# A helical minibinder against alpha-ribazole phosphatase

The starting design is a 78-residue minibinder that rests its second and third helices on a mostly helical patch of alpha-ribazole phosphatase from Desulfocapsaceae. All structures and binding outcomes here are computed, and none has been measured.

Target sequence: MLMKAIYLIRHGEIEGENPRKFIGRTDLPLTNRGRQQLGALRDHLSVQSFERVVCSPLMRCKESADILFASSKLTIESEQDFSEIDLGDWEGLTVAEVKTRFPGAYGARGLNLPGYRTSHGESFIDLLARVWPALLALIETTTSQTALVAHAGVNRVLLCHILGISLSHMFRLQQDYGCYNVIYVGENGMRVGCVNCLPSQ

Starting design: MKKKKLKKQKKFMKKMLKFFRKKLKKAKKKKDKKKIKEIKRLLAELKSAIKAYESGDIALFVAMFKRFIRRVKKFLKQ

Co-folded model of the target and the binder:
Amino acid sequence: MLMKAIYLIRHGEIEGENPRKFIGRTDLPLTNRGRQQLGALRDHLSVQSFERVVCSPLMRCKESADILFASSKLTIESEQDFSEIDLGDWEGLTVAEVKTRFPGAYGARGLNLPGYRTSHGESFIDLLARVWPALLALIETTTSQTALVAHAGVNRVLLCHILGISLSHMFRLQQDYGCYNVIYVGENGMRVGCVNCLPSQ
Amino acid sequence: MKKKKLKKQKKFMKKMLKFFRKKLKKAKKKKDKKKIKEIKRLLAELKSAIKAYESGDIALFVAMFKRFIRRVKKFLKQ
């Protein structure tokens, strides 16, 4: 096979869905359902042969990688640059709480999704600026297939950049818990093989 | 960002590209695995910033360039 493959995997389910909260760098573990999701993904991907596994240092990604590669002899490498977006002062807040505590801020972010920096946080352009070079370095050291276990934000900005899609449209890319995406890299550049692939249904 | 400042930054980045390529060759001859990894990451960041500049994506360029400069400062402190 002349092409390399990078699997962009999102961690399993975490708390913060009821009510939905802004979770970026906040370090939450997987739920039991999150563990089950990654068990299903492990079984689904069992026919694949990976040479490397790299993950975000956040607990949810480390736990997901441990489950996904439990039977593997591969060392799971941690890379800080693949951490989720830091949402700063919005971390742990609902949309309603952001609207109350930072009047006008939620709307301002909507008007400039790529460039809006939350107080003490990052923009999605800042995220892309760190994860893109990290992905290129990972590709350079990949000969066949590498798994990257990271986050929805990381996956979305990388996919947008590969596809030439403005980051203002990044949430058009669905990223379910425990999903994977495949990037193929060859002599003529990058191709996206699948987006938001799941083991069931 | 003003046109003259962007042109000076592009010229500076090309000079830094040559500089770190030489550093990479020296690190490889010494088989210094840690330094090789650091320089390869710096080169990836620099090349990405140059590409963003050439594509006209100024916001991405500025973010990448600022990050590159911080990483260079850390590298030079050793």

From helix 3, the binder's Leu60 lies against target Leu128 and Ala129, and its Met64 covers Ala129, Trp132 and Pro133. Binder Arg67 and Arg71 form salt bridges with Asp81 in a target loop, and Arg67 also leans on target Arg130. From helix 2, Arg41 pairs with target Glu79 and Asp81 and touches Ala134, while binder Glu45 rests on Pro133, close to the like charge of Asp81.

Every mutation is in the binder, and each variant is ranked by predicted binding against its parent, the best design up to that point.

## Helix 3 and the Asp81 loop

L60V+A63I+R67K+R71N ranks far worse, and the model cannot place it reliably on the target. Valine shortens the side chain facing target Leu128, while lysine and asparagine replace helix 3's partners for Asp81. Weakening the nonpolar and charged contacts together may be the cause.

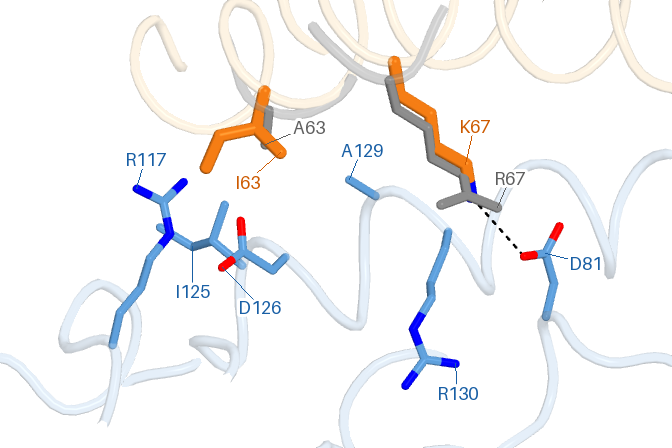
R67K and A63I near target Asp81, Ala129 and Arg130, with old side chains in gray, new ones in orange and target residues in blue. These views use one predicted model apiece and draw its polar contacts as dashes; the description keeps to bonds found in a majority of the models.

R41L+L60I+M64Q+R67K also ranks far worse. Binder Lys67 keeps the salt bridge to target Asp81, but Leu41 loses the acidic partners and retains only Ala134. Ile60 merely grazes the surface, and Gln64 gives up target Trp132 and Pro133. Thinner nonpolar packing plausibly contributes.

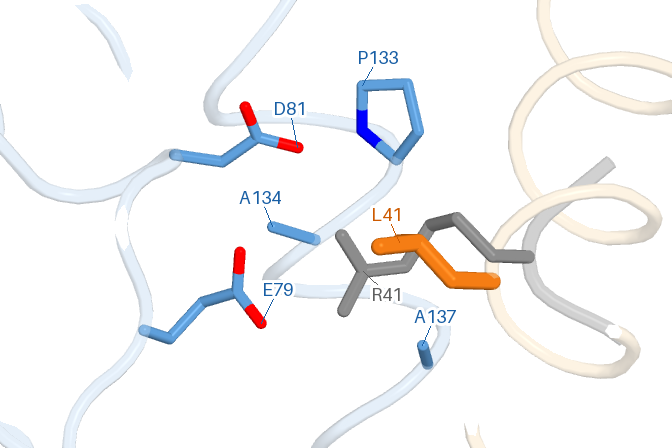
R41L beside target Glu79, Asp81 and Ala134.

With A44K+L60E+A63G+R71Y, the design ranks much worse and has no dependable pose. Glutamate puts a charge where leucine met the target's nonpolar Leu128 and Ala129, and glycine tends to loosen a helix. Either could hurt, as could the other mutations.

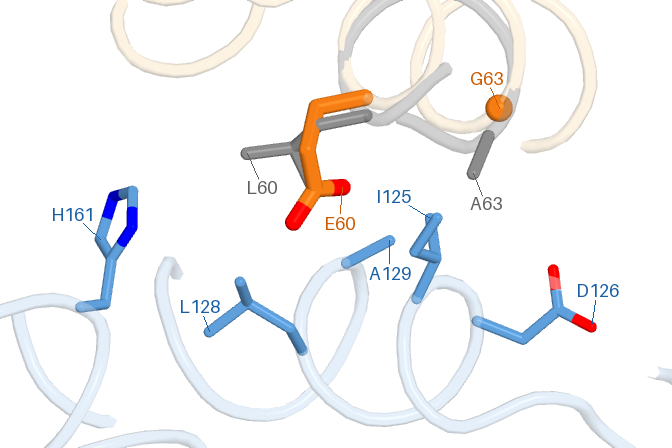
L60E and A63G near target Ile125, Leu128 and Ala129, with the variant laid onto the parent's pose.

S48F+A63I+R67H+R71E ranks far below the parent, again without a trustworthy placement. Histidine is mostly uncharged and glutamate is negative, so the pair may turn attraction to target Asp81 into repulsion.

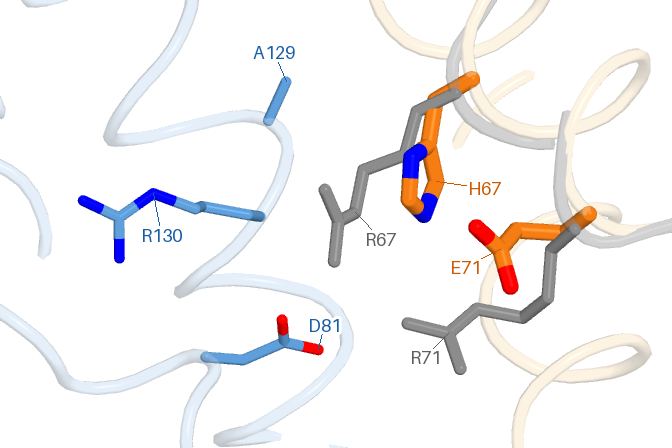
R67H and R71E near target Asp81 and Arg130, with the variant overlaid on the parent's pose.

L60K+A63G+R67E+R71Y likewise ranks far worse, and its position is uncertain. It brings a charge to the nonpolar patch, this time a positive one, and an acid toward target Asp81. The starting design remains the parent.

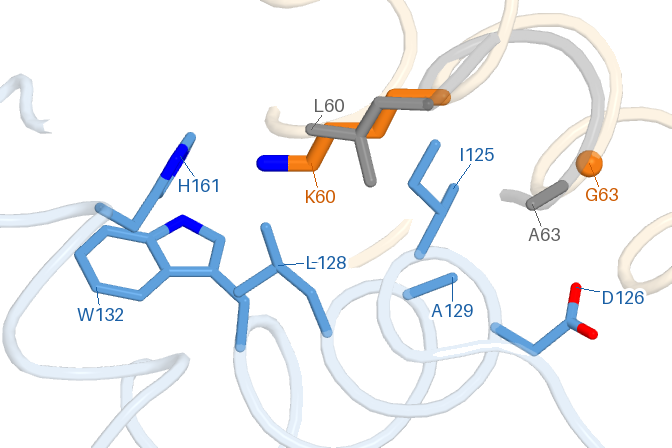
L60K and A63G near target Leu128, Ala129 and Trp132, with the variant superimposed on the parent's pose.

## Helix 2 and the surface around Pro133

K35R+A44I ranks better and becomes the parent. Binder Ala44 only brushed target Pro133, whereas isoleucine packs against Pro133, Leu136 and Ala137. Binder Ala59 also settles onto target Ile125. Position 35 makes no lasting contact before or after, so the added nonpolar coverage at 44 is the likelier explanation, although the mutations are not tested apart.

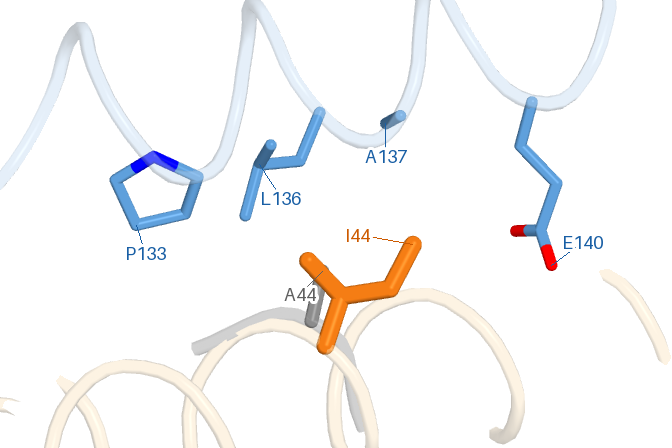
A44I beside target Pro133, Leu136 and Ala137.

R41L+E45D+S48T+A59L ranks far worse than this new parent and yields no reliable pose. Leucine cannot keep Arg41's salt bridges, and aspartate retains Glu45's charge with less reach toward target Pro133. Without a placement, the cause stays unresolved.

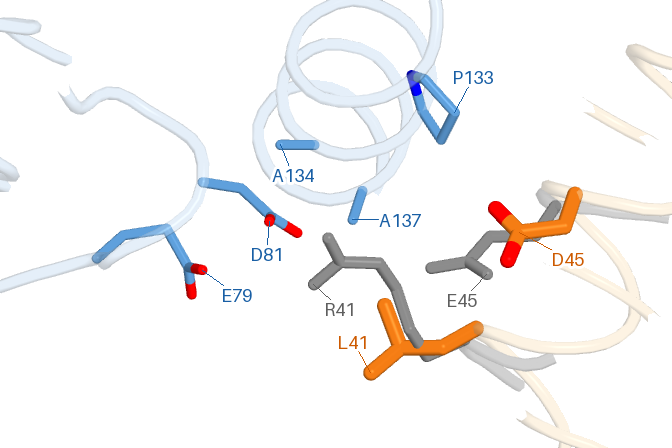
R41L and E45D near target Glu79, Asp81 and Pro133.

S48Y+L60E+M64L+R71Y ranks much worse too, with no convincing fit to the target. Glutamate again replaces binder Leu60, and a large ring replaces the small serine near target Trp132 and Leu136. A buried charge or crowding could be responsible.

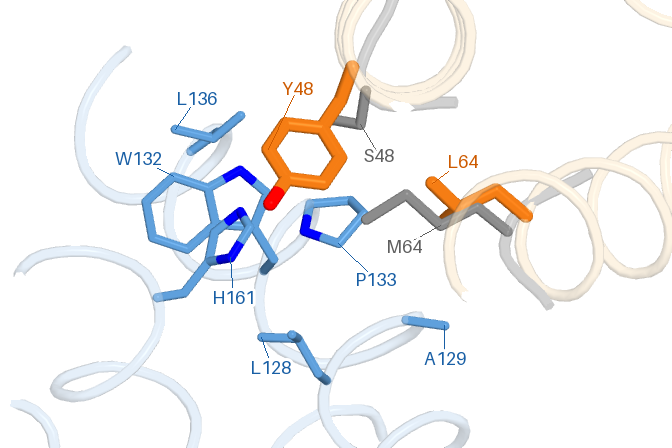
S48Y and M64L near target Trp132, Pro133 and Leu136, with the variant laid onto the parent's pose.

For S48T+L60M+A63L+M64I, the ranking is worse. Binder Met60 keeps leucine's partners, Thr48 packs against target Leu136, and Leu63 against Ile125 and Ala129. However, Ile64 misses target Trp132, binder Ile44 and Glu45 lose Pro133, and Ala59 loses Ile125. The new side chains may shift the helices, suggesting that shape matters as well as hydrophobicity.

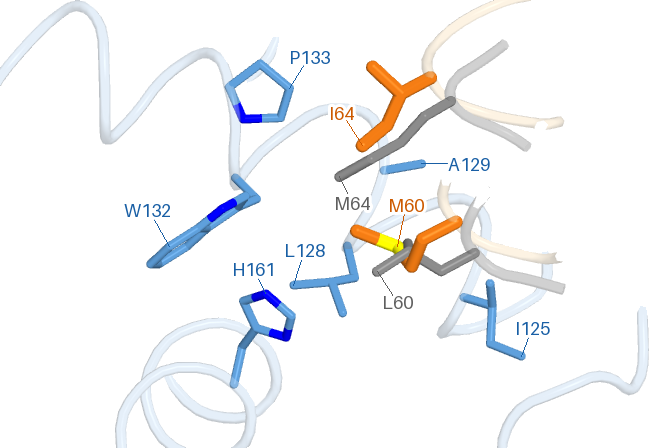
L60M and M64I beside target Leu128, Ala129, Trp132 and Pro133.

I44Y+R67Y ranks far worse. Binder Tyr44 gains a hydrogen bond to target Glu140 but leaves Pro133. Tyr67 trades the Asp81 salt bridge for a hydrogen bond to target Glu122. Elsewhere, binder Lys66 approaches the like-charged target Arg117, and Ala59 comes off Ile125. The new hydrogen bonds apparently do not make up for these changes.

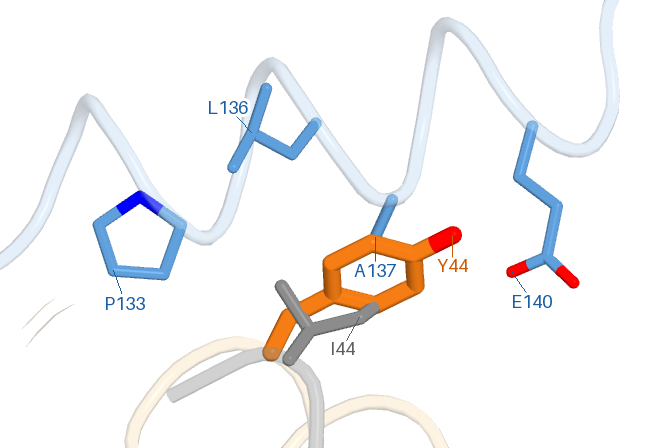
I44Y near target Pro133, Leu136, Ala137 and Glu140.

E38Q+R41F+I50M+F61M ranks better and is carried forward. Binder Phe41 gives up the salt bridges to target Glu79 and Asp81 and spreads over Pro133, Ala134 and Ala137, whose small side chains leave room for a flat ring. Binder Glu45 is no longer close to Asp81, though Ala59 loosens from Ile125. Of the mutated positions only 41 touches the target consistently, which points to the ring without proving its role.

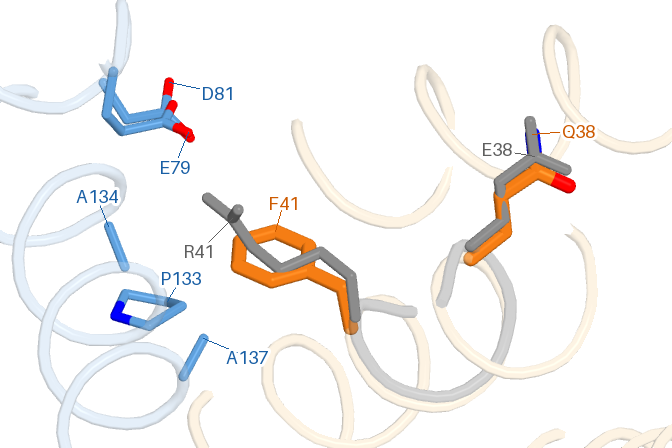
R41F and E38Q, shown with target Glu79, Asp81, Pro133, Ala134 and Ala137.

## The Ala129–Ala137 stretch and its edges

I44L+A59S+M64A+R67Q ranks far worse, and no pose can be trusted. Alanine cannot span target Ala129, Trp132 and Pro133 as methionine does, glutamine offers Asp81 no charge, and leucine reshapes position 44. The shortened side chain at 64 is one plausible cause.

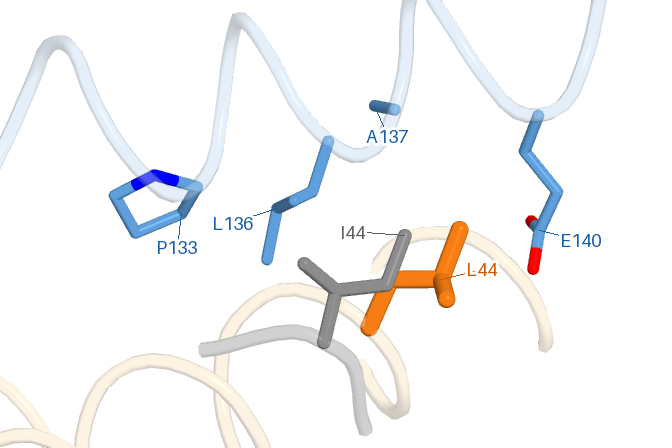
I44L near target Pro133, Leu136 and Ala137, with the variant overlaid on the parent's pose.

E45P+M64R ranks far below the parent and cannot be positioned with confidence. Proline is likely to distort helix 2 where it meets the target, and arginine brings a charge to the nonpolar site by target Trp132. Either might be enough.

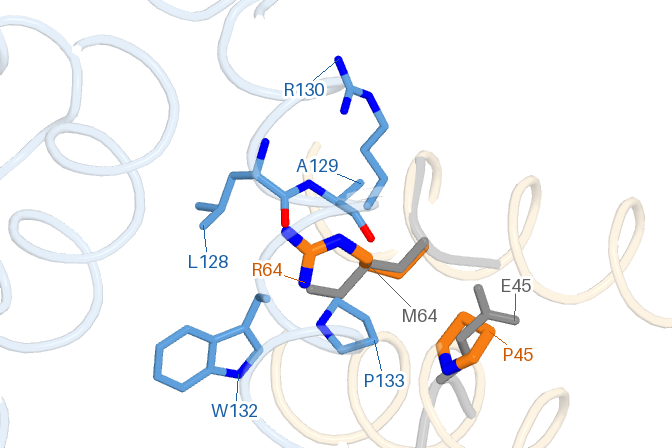
E45P and M64R near target Ala129, Trp132 and Pro133, with the variant superimposed on the parent's pose.

K14L+F41R+A59D+R67F ranks about level with the parent, which is kept. Binder Arg41 recovers its salt bridges, while Phe67 gives up Asp81 and lies on target Asp126, Ala129 and Arg130. Asp59 hardly touches the target, and Leu14 stays clear. Like charges draw close, binder Glu45 to target Asp81 and binder Lys66 to target Arg117. Gains and losses may cancel, and evidently neither Phe41 nor Arg67 is indispensable.

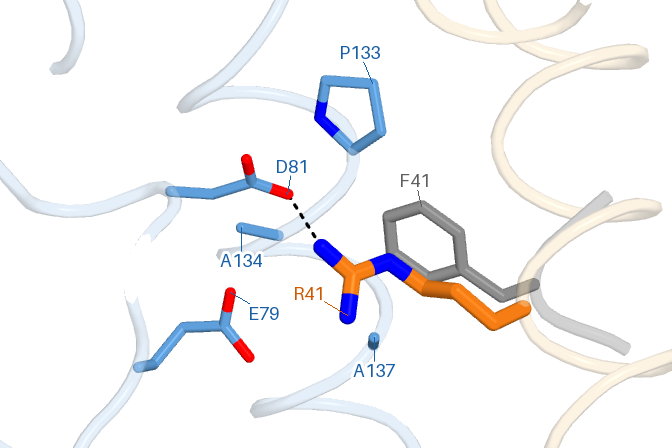
F41R beside target Glu79, Asp81 and Ala134.

F41W+S48E+R67G+R71K ranks much worse. Binder Trp41 reaches target Glu79 but loses Pro133, and Gly67 makes no steady contact. Glu48 hydrogen-bonds to target Trp132 and Lys71 keeps the Asp81 salt bridge, but binder Lys37 and Glu45 approach the like charges of target Arg52 and Asp81. Lost packing and repulsion probably outweigh the new bond.

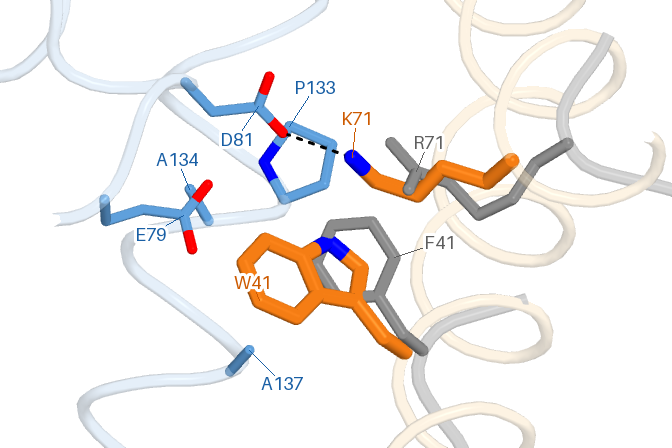
F41W and R71K near target Glu79, Asp81, Ala134 and Ala137.

L46I+R70P ranks about the same, so the parent stays. Neither position has a lasting contact with the target. Binder Arg71 loses its salt bridge to target Asp81, perhaps because the neighboring proline disturbs the helix, which suggests that this bridge contributes little by itself.

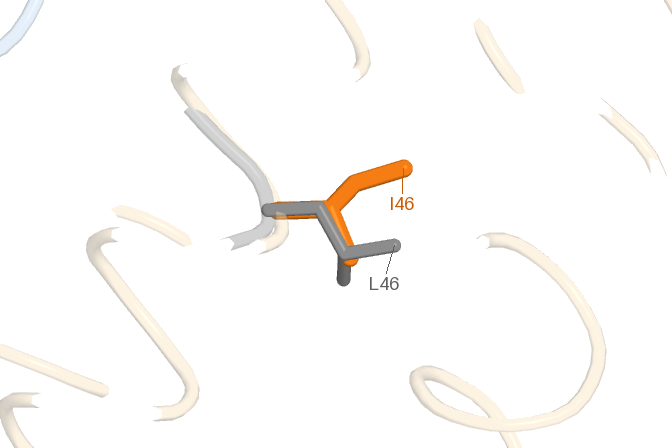
L46I, with no target residue close enough to be drawn.

## The resulting design

The best design overall carries K35R+E38Q+R41F+A44I+I50M+F61M. It ranks far better than the start in predicted binding, and its interface is modelled with confidence.

Final sequence: MKKKKLKKQKKFMKKMLKFFRKKLKKAKKKKDKKRIKQIKFLLIELKSAMKAYESGDIALMVAMFKRFIRRVKKFLKQ

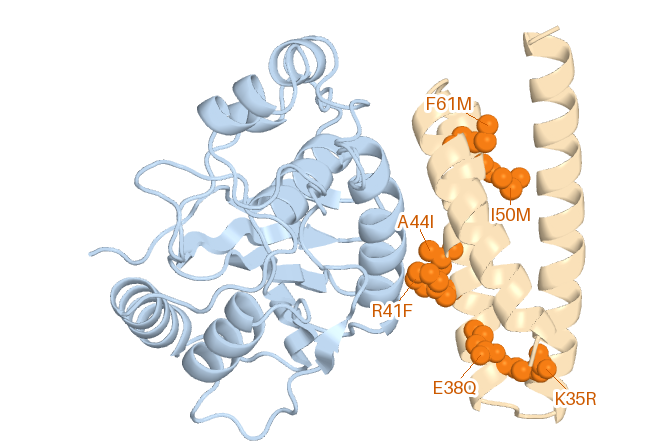
The whole final complex, with the target in pale blue, the binder in pale orange and side chains that differ from the start as orange spheres.

## What this target wants

The predictions favor close nonpolar packing along the target's surface from Ile125 to Ala137. On binder helix 2, isoleucine at 44 covers target Pro133, Leu136 and Ala137, with Glu45 also resting on Pro133. Position 41 suits phenylalanine over Pro133, Ala134 and Ala137, with arginine an alternative that pairs with Glu79 and Asp81.

On helix 3, the predictions favor leucine at 60 against target Ile125, Leu128 and Ala129, and methionine at 64 across Ala129, Trp132 and Pro133. Every variant replacing either ranks worse, though always alongside other mutations. Arginines at 67 and 71 complement target Asp81, but each bridge can be lost without a drop in rank when another arginine still pairs with it.

The predictions argue against charged or shortened side chains at 60 and 64, acids facing target Asp81, glycine or proline at the contacting positions, and larger side chains that gain a contact at the edge while losing target Pro133.